Editing a minibinder against a bacterial DNA-binding protein

The target is a bacterial DNA-binding protein, or possibly one domain of it. The site is a largely helical surface with adjoining loops, where aromatic side chains sit among positively charged ones.

Target sequence: METLGMAPGVIGVAARIFITWEDVMELLGCRKSKAYKIVHEVNECAKKKGNSPFPSGKANKYLFSEIYGIPIEEVNRVISNR

Starting binder, a mini-protein of 84 residues: SSATLRRARAITAEISGFDEYIEPVRPMLNGEDGGDDEMSDAERLEMLAIAVRDFADFNRGNLSPSDRDAIDRMLAVYRAARAQ

Backbone model:
Amino acid sequence: METLGMAPGVIGVAARIFITWEDVMELLGCRKSKAYKIVHEVNECAKKKGNSPFPSGKANKYLFSEIYGIPIEEVNRVISNR
Amino acid sequence: SSATLRRARAITAEISGFDEYIEPVRPMLNGEDGGDDEMSDAERLEMLAIAVRDFADFNRGNLSPSDRDAIDRMLAVYRAARAQ
């Protein structure tokens, strides 16, 4: 028996592997233009590592977490609040 | 200026597949996302230029000469606007 209290919305958020410019705004408290640039920079970093970038406005949430030093648990919490 | 932004947007319409590429962020880039947060025409032009560069990188090796020309012209409009 799973010990975790699961709700459908929690499961769906856990499956998402990307962060959006909107999520970045919330996590960093920045404006739309800065958030969009940050997403771009995360995707540039992904390309340097030999990984595919996400489409416009989205980036890998784990790479964002690593670059900005934000625990993945905090990133997932912001994503789940949407 | 709004004329510069309109010119840049017109050039991007010549780029095959670009409109589809930006679809997830098009309302934000066009100022149509409700209760616009004072993003200036200069800021919108900059964001559009970033999107064009990302598109070009995403499609590297698959751009027609016509698409490459339009991309170069749009980015030249942006660089000229920055220099003013």
């Amino acid at each position: 028996m799973e010990t975790l209290g699961m709700a459908p919305g929690v499961i769906g958020v856990a499956a998402r592997i990307f962060i959006t410019w909107e999520d970045v705004m919330e996590l960093l408290g920045c404006r739309k233009s800065k958030a969009y640039k940050i997403v771009h920079e995360v995707n540039e970093c992904a390309k340097k590592k030999g990984n595919s970038p996400f489409p416009s406005g989205k980036a890998n949430k784990y790479l964002f977490s690593e670059i900005y030093g934000i625990p993945i648990e905090e990133v997932n919490r912001v994503i789940s609040n949407r | 200026s709004s004329a510069t932004l309109r010119r840049a947007r017109a050039i991007t319409a010549e780029i095959s597949g670009f409109d589809e590429y930006i679809e997830p962020v098009r309302p934000m880039l066009n100022g149509e996302d409700g209760g616009d947060d004072e993003m200036s025409d200069a800021e919108r032009l900059e964001m559009l230029a970033i999107a064009v560069r990302d598109f070009a990188d995403f499609n590297r090796g698959n751009l027609s000469p016509s698409d490459r020309d339009a991309i170069d012209r749009m980015l030249a409009v942006y660089r000229a606007a920055r220099a003013q």

At the start, the binder's fourth helix lies against the target's Tyr36, Lys37 and His40, while the stretch from its Tyr21 to Met39 reaches the target's Trp21, Lys32 and Ser56. All structures and effects on binding here come from computation, not experiment. Every edit is to the binder, and each variant is compared with the baseline, the best design up to that point.

Variant 1. Threonine in place of Val52 and tryptophan in place of Phe58 may make the binder more potent than the starting design. Both sit on the fourth helix, though position 52 has no steady contact before or after. Phe58 only grazes the target's Pro53, whereas tryptophan rests against Pro53, Phe54 and Pro55. The broader ring plausibly suits this nonpolar loop, although the edits are not tested apart. Both enter the baseline.

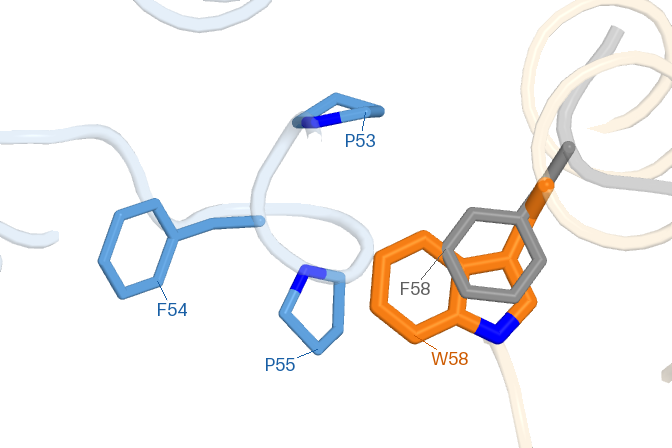
Tryptophan in place of Phe58 beside the target's Pro53, Phe54 and Pro55, with the old side chain gray, the new one orange and target residues blue. Only one of the repeated predictions is pictured each time, with dashes for its possible hydrogen bonds; some don't hold up in repeat predictions, and the text doesn't count them.

Variant 2. On this prediction, aspartate in place of Glu32 and histidine in place of Met47 would make binding much weaker. The binder no longer has a dependable placement. Its Glu32 is a loop residue without steady contacts, but Met47, on the fourth helix, leans on the target's Tyr36 and Lys37. A stiff, polar ring may fit there less well than flexible methionine.

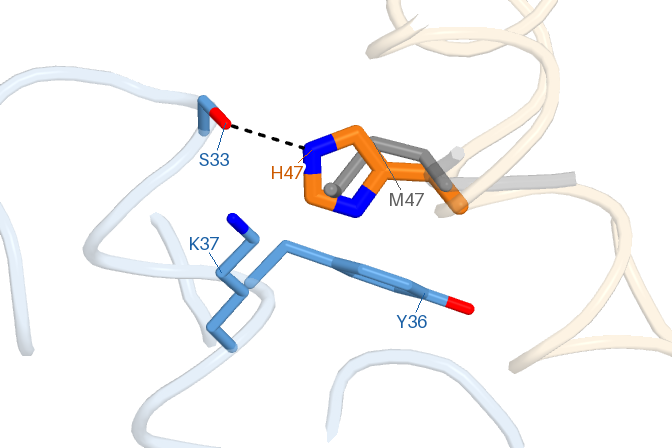
Histidine in place of Met47, with the target's Ser33, Tyr36 and Lys37.

Variant 3. With isoleucine in place of Asp37, alanine in place of Glu43 and glutamate in place of Asp54, the complex is predicted to form far less readily. No reliable pose emerges. In the baseline, the binder's loop residue Asp37 pairs with the target's Arg31 and hydrogen-bonds to the Lys32 backbone, which isoleucine's side chain cannot do. Lengthening Asp54 might upset its hydrogen bond to the target's His40. Glu43 only brushes the target's Ser33.

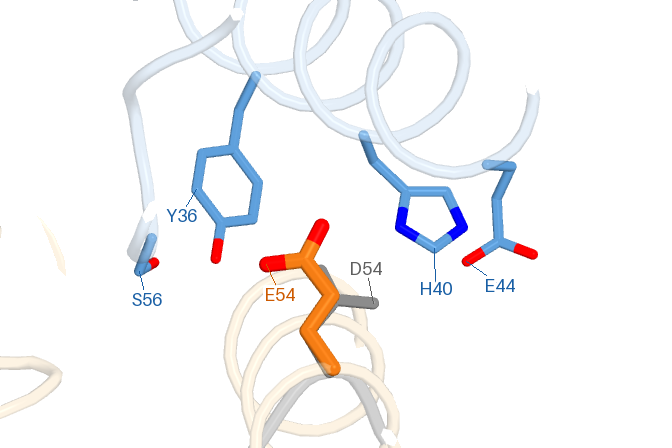
Glutamate in place of Asp54, laid onto the baseline pose, with the target's Tyr36, His40, Glu44 and Ser56.

Variant 4. In terms of predicted binding, isoleucine in place of Asp33, tyrosine in place of Glu43 and leucine in place of Trp58 are a large step backward. The docking becomes uncertain. The edits remove a salt bridge to the target's Lys32, add bulk near its Ser33 and shrink the side chain covering its proline-rich loop. Their separate costs are unknown.

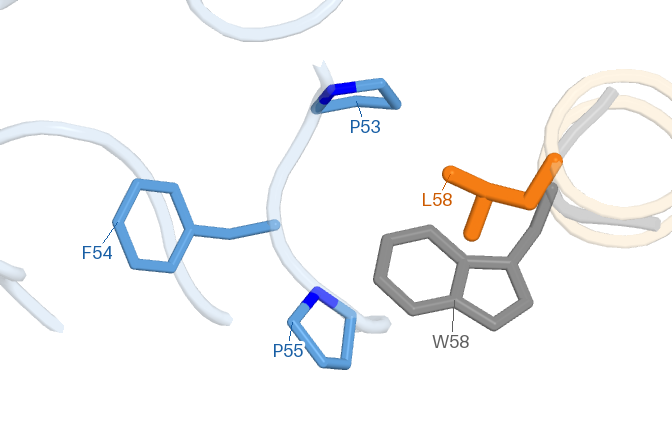
Leucine in place of Trp58, overlaid on the baseline pose, with the target's Pro53, Phe54 and Pro55.

Variant 5. Lysine in place of Asp33 and isoleucine in place of Glu46 may leave the binder far less potent than the baseline. The model cannot place it with confidence. These acids pair with the target's Lys32 and Lys37 respectively. Isoleucine could keep Glu46's nonpolar contact but not its charge pairing, and giving up both salt bridges together may be too costly.

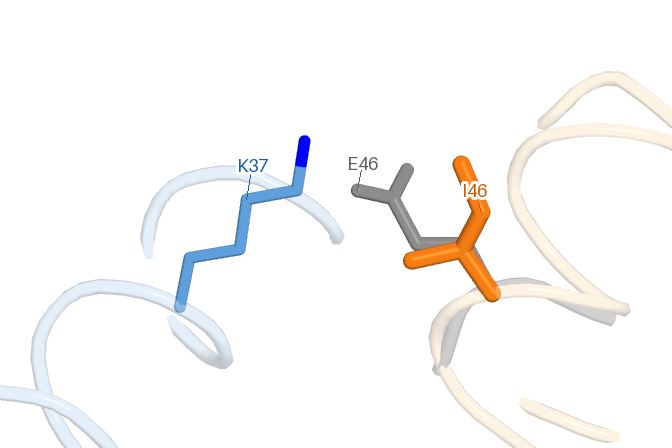
Isoleucine in place of Glu46, with the target's Lys37.

Variant 6. Glutamate in place of Arg7, proline in place of Glu38 and glutamate in place of Trp58 would, by this calculation, weaken binding. Position 7, on the first helix, stays clear of the interface, and position 38 gives up only a glancing touch on the target's Arg31. Glu58 keeps the target's Pro53 but loses Phe54 and Pro55, suggesting that an acid covers this loop poorly. The binder's Met47 also slips off the target's Lys37.

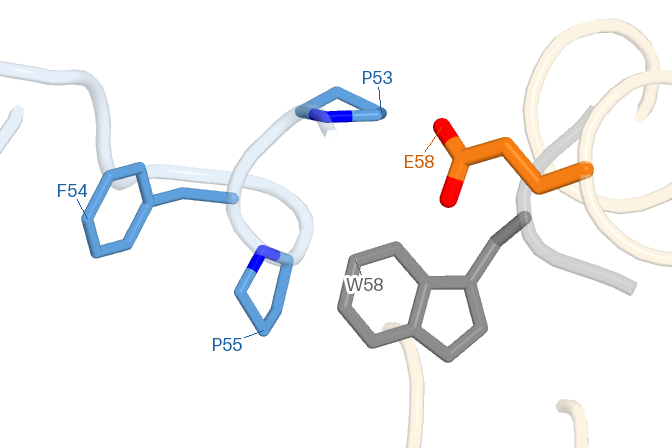
Glutamate in place of Trp58, with the target's Pro53, Phe54 and Pro55.

Variant 7. With threonine in place of Val25, aspartate in place of Met28 and lysine in place of Glu43, the modelled complex forms much less readily. Its arrangement is unresolved. In the baseline, Val25 and Met28, in a loop and the third helix, both nestle against the target's Trp21 and Tyr36. Polar replacements probably suit those rings badly, and Lys43 brings positive charge toward an already basic surface.

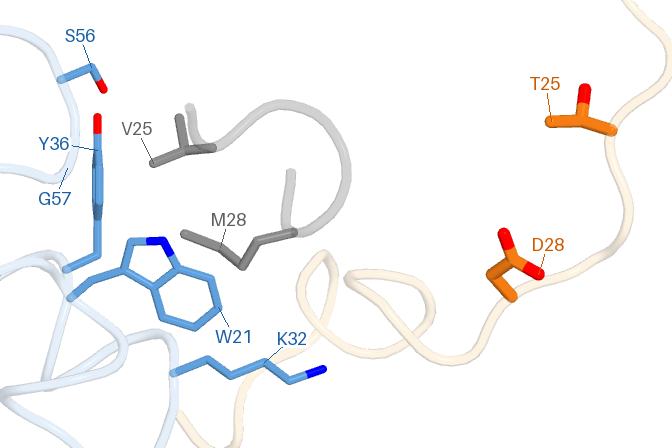
Threonine in place of Val25 and aspartate in place of Met28, laid onto the baseline pose, with the target's Trp21, Lys32, Tyr36 and Ser56.

Variant 8. For computed binding, isoleucine in place of Val25, glutamate in place of Asp37 and arginine in place of Ala51 are a major setback. No convincing pose remains. Val25 and the fourth helix's Ala51 both lie near the target's Tyr36 and Ser56, where larger side chains may not fit. Glu37 keeps its charge but could overshoot aspartate's partners, the target's Arg31 and Lys32.

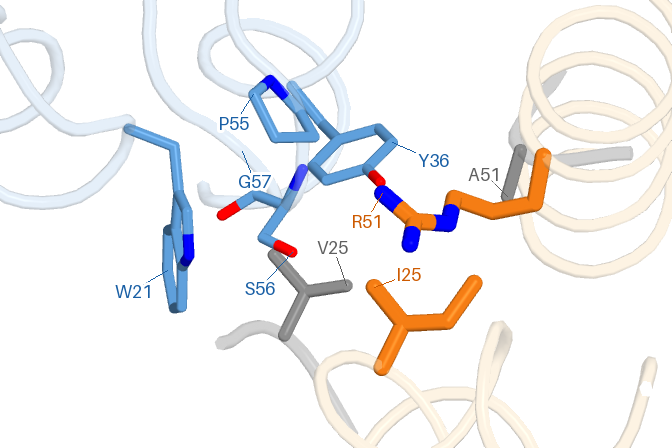
Isoleucine in place of Val25 and arginine in place of Ala51, with the target's Trp21, Tyr36 and Ser56.

Variant 9. Lysine in place of Tyr21 and leucine in place of Asp54 are predicted to render the binder much less potent. Where it would sit is unclear. Tyr21, on the second helix, lays its ring on the target's Pro55 and Ser56, and lysine offers no such flat face. Leucine drops a like-charge encounter with the target's Glu44, but also the hydrogen bond to His40, which may matter more.

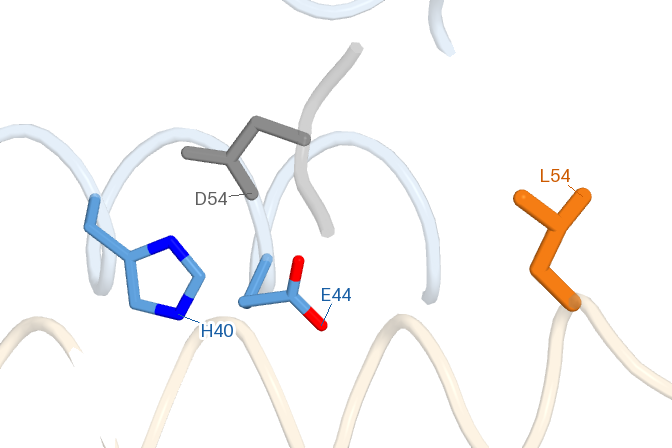
Leucine in place of Asp54, overlaid on the baseline pose, with the target's His40 and Glu44.

Variant 10. On this prediction, threonine in place of Val25, isoleucine in place of Leu45 and isoleucine in place of Met47 would weaken binding greatly. The binder finds no settled position. Leu45 has no steady target contact, but the other two both touch the target's Tyr36. Isoleucine is nonpolar like methionine, so any cost at position 47 probably comes from its shorter, branched shape.

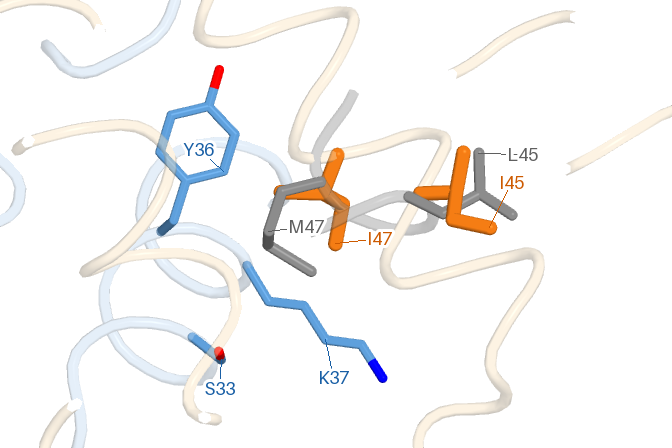
Isoleucine in place of both Met47 and Leu45, with the target's Ser33, Tyr36 and Lys37.

Variant 11. With alanine in place of Glu23, arginine in place of Asp33 and phenylalanine in place of Leu75, the complex is expected to form more readily. None of the new side chains holds a steady target contact, and the salt bridge to the target's Lys32 disappears, so that bridge seems dispensable. Elsewhere, the binder's Tyr21 gains a backbone-to-backbone hydrogen bond with the target's Ser56, and its Pro24 meets Pro55. However, Trp58 leaves the target's Phe54 and Pro55, and Met47 leaves Lys37. These mixed shifts do not clearly explain the gain. All three edits join the baseline.

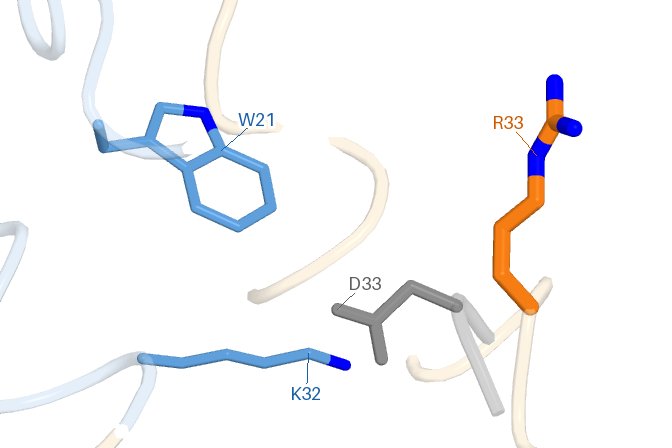
Arginine in place of Asp33, with the target's Trp21 and Lys32.

Variant 12. In terms of modelled binding, arginine in place of Tyr21, serine in place of Pro24 and leucine in place of Met39 fall far behind the baseline. The pose becomes unreliable. Tyr21 and Pro24 both rest on the target's Pro55 and Ser56, so replacing their rings may loosen the fit. Met39, in a loop, touches the target's Lys32 and Ser33, which shorter leucine might not reach.

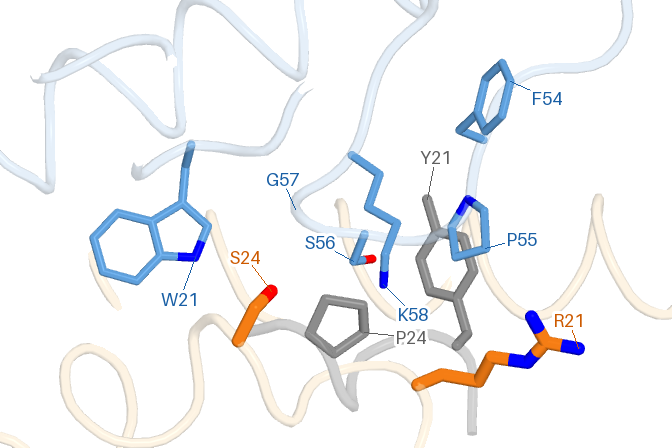
Serine in place of Pro24 and arginine in place of Tyr21, with the target's Trp21, Pro55, Ser56 and Lys58.

Variant 13. Aspartate in place of Glu38 and methionine in place of Arg53 may make the binder far less potent. Asp38 turns simple packing on the target's Arg31 into a salt bridge, and Met53, on the fourth helix, newly grazes His40. Neither contact explains the drop. A likelier cause is that the binder's Tyr21 and Pro24 both leave the target's Pro55, and the backbone-to-backbone bond with Ser56 gives way to a side-chain one.

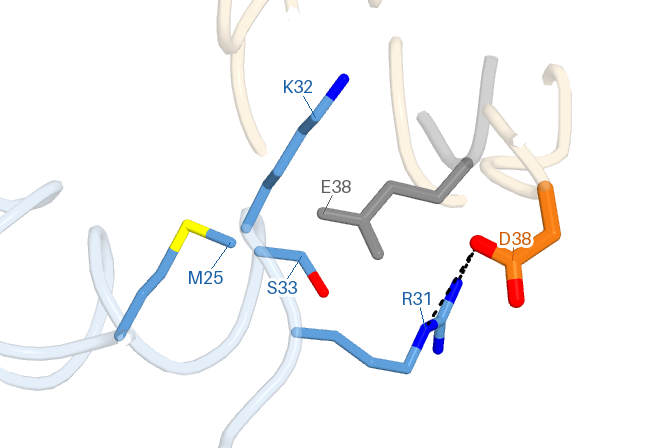
Aspartate in place of Glu38, with the target's Arg31, Lys32 and Ser33.

Variant 14. Phenylalanine in place of Tyr21, proline in place of Glu38 and phenylalanine in place of Trp58 would, as computed, make binding much weaker. No trustworthy arrangement is found. The edits trim the rings lying on the target's Pro55 and Pro53, and stiffen the binder loop beside its Arg31. Staying aromatic is apparently not enough here, though no single edit can be blamed.

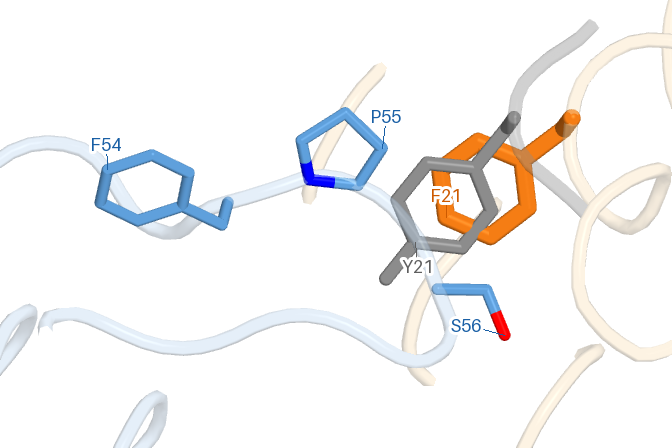
Phenylalanine in place of Tyr21, with the target's Phe54, Pro55 and Ser56.

Variant 15. With aspartate in place of Arg33, proline in place of Glu38 and arginine in place of Asn62, the complex is predicted to form far more readily. Asp33 restores the salt bridge to the target's Lys32. Pro38 gives up contact with the target's Arg31, and loop position 62 has no steady contact either way. Meanwhile, the binder's Asp37 adds a backbone hydrogen bond to Lys32, and Trp58 extends onto the target's Asn43 and Ala46. Proline may help shape the acidic loop, but it also appears in two weaker variants, so the credit belongs to the combination. All three edits carry forward.

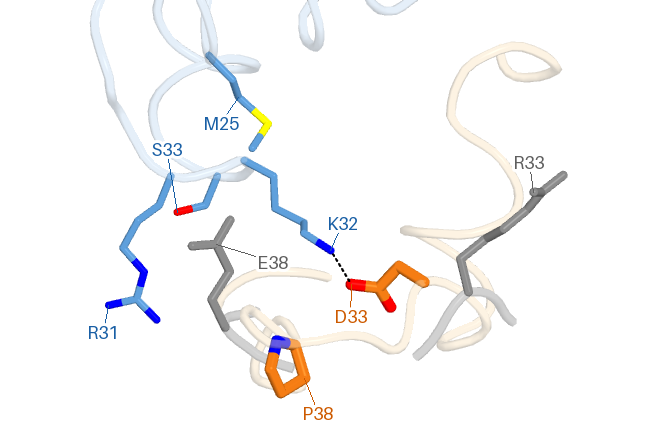
Proline in place of Glu38 and aspartate in place of Arg33, with the target's Arg31, Lys32 and Ser33.

Variant 16. For predicted binding, threonine in place of Val25, leucine in place of Met28 and phenylalanine in place of Trp58 are a big step backward. Thr25 keeps the target's Tyr36 and now hydrogen-bonds to Ser56, while Leu28 still meets Trp21 and Lys32. Phe58 changes most, trading the target's Asn43, Ala46, Lys47 and Pro53 for Ser52 alone. The smaller ring probably cannot span the gap between the target's helix and loop.

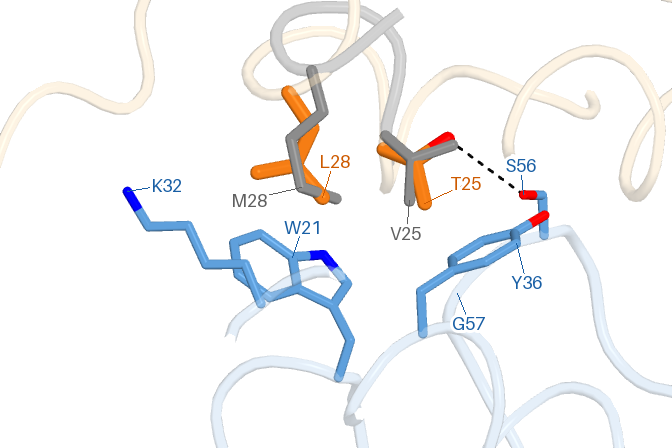
Threonine in place of Val25 and leucine in place of Met28, with the target's Trp21, Lys32, Tyr36 and Ser56.

Variant 17. Threonine in place of Ile50 and tyrosine in place of Trp58 may render the binder less potent. Thr50, on the fourth helix, still touches the target's Tyr36 and His40, but has less nonpolar surface to offer. Tyr58 keeps the target's Lys47 and Pro53 while losing Asn43 and Ala46. The binder's Glu46 and Asp54 also lose their salt bridges to the target's Lys37 and Lys47, suggesting a looser fit along the helix.

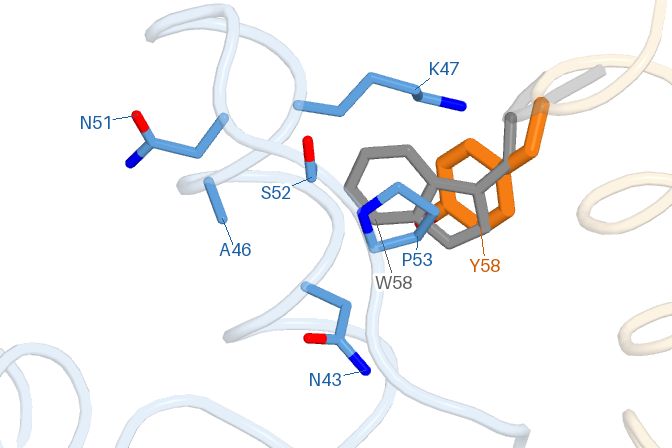
Tyrosine in place of Trp58, with the target's Asn43, Ala46, Lys47 and Pro53.

The best design overall is variant 15, predicted to bind far better than the start and modelled with a confident interface. It carries Ala23, Pro38, Thr52, Trp58, Arg62 and Phe75, with Asp33 back as it began.

Final sequence: SSATLRRARAITAEISGFDEYIAPVRPMLNGEDGGDDPMSDAERLEMLAIATRDFADWNRGRLSPSDRDAIDRMFAVYRAARAQ

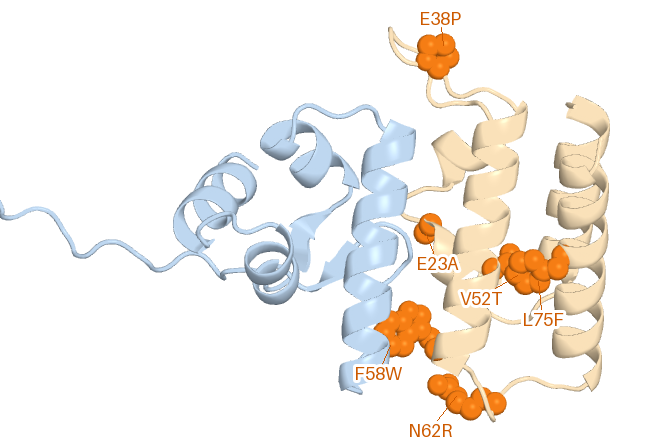
The whole final complex, with the target pale blue, the binder pale orange and side chains that differ from the start as orange spheres.

What does this target want from a binder? Because the edits come in groups, each preference is an inference. The predictions favor tryptophan at binder position 58, spanning the target's Asn43, Ala46, Lys47 and Pro53, with Tyr21 and Pro24 against its Pro55. They favor closely fitted nonpolar side chains in the middle: the binder's Val25, Met47 and Ile50 around the target's Tyr36, Met28 on Trp21, and Met39 beside Lys32.

Around these, they favor acids facing the target's basic residues: Asp37 for Arg31, Asp33 for Lys32 (though it seems not to be essential), Glu46 for Lys37, and Asp54 and Asp57 for Lys47, with Asp54 also bonding to His40. They argue against smaller side chains at 58, replacing Tyr21, making the nonpolar middle polar or bulkier, and lengthening or neutralizing Asp37 and Asp54. Even a new salt bridge or hydrogen bond is no guarantee of better predicted binding when packing is lost elsewhere.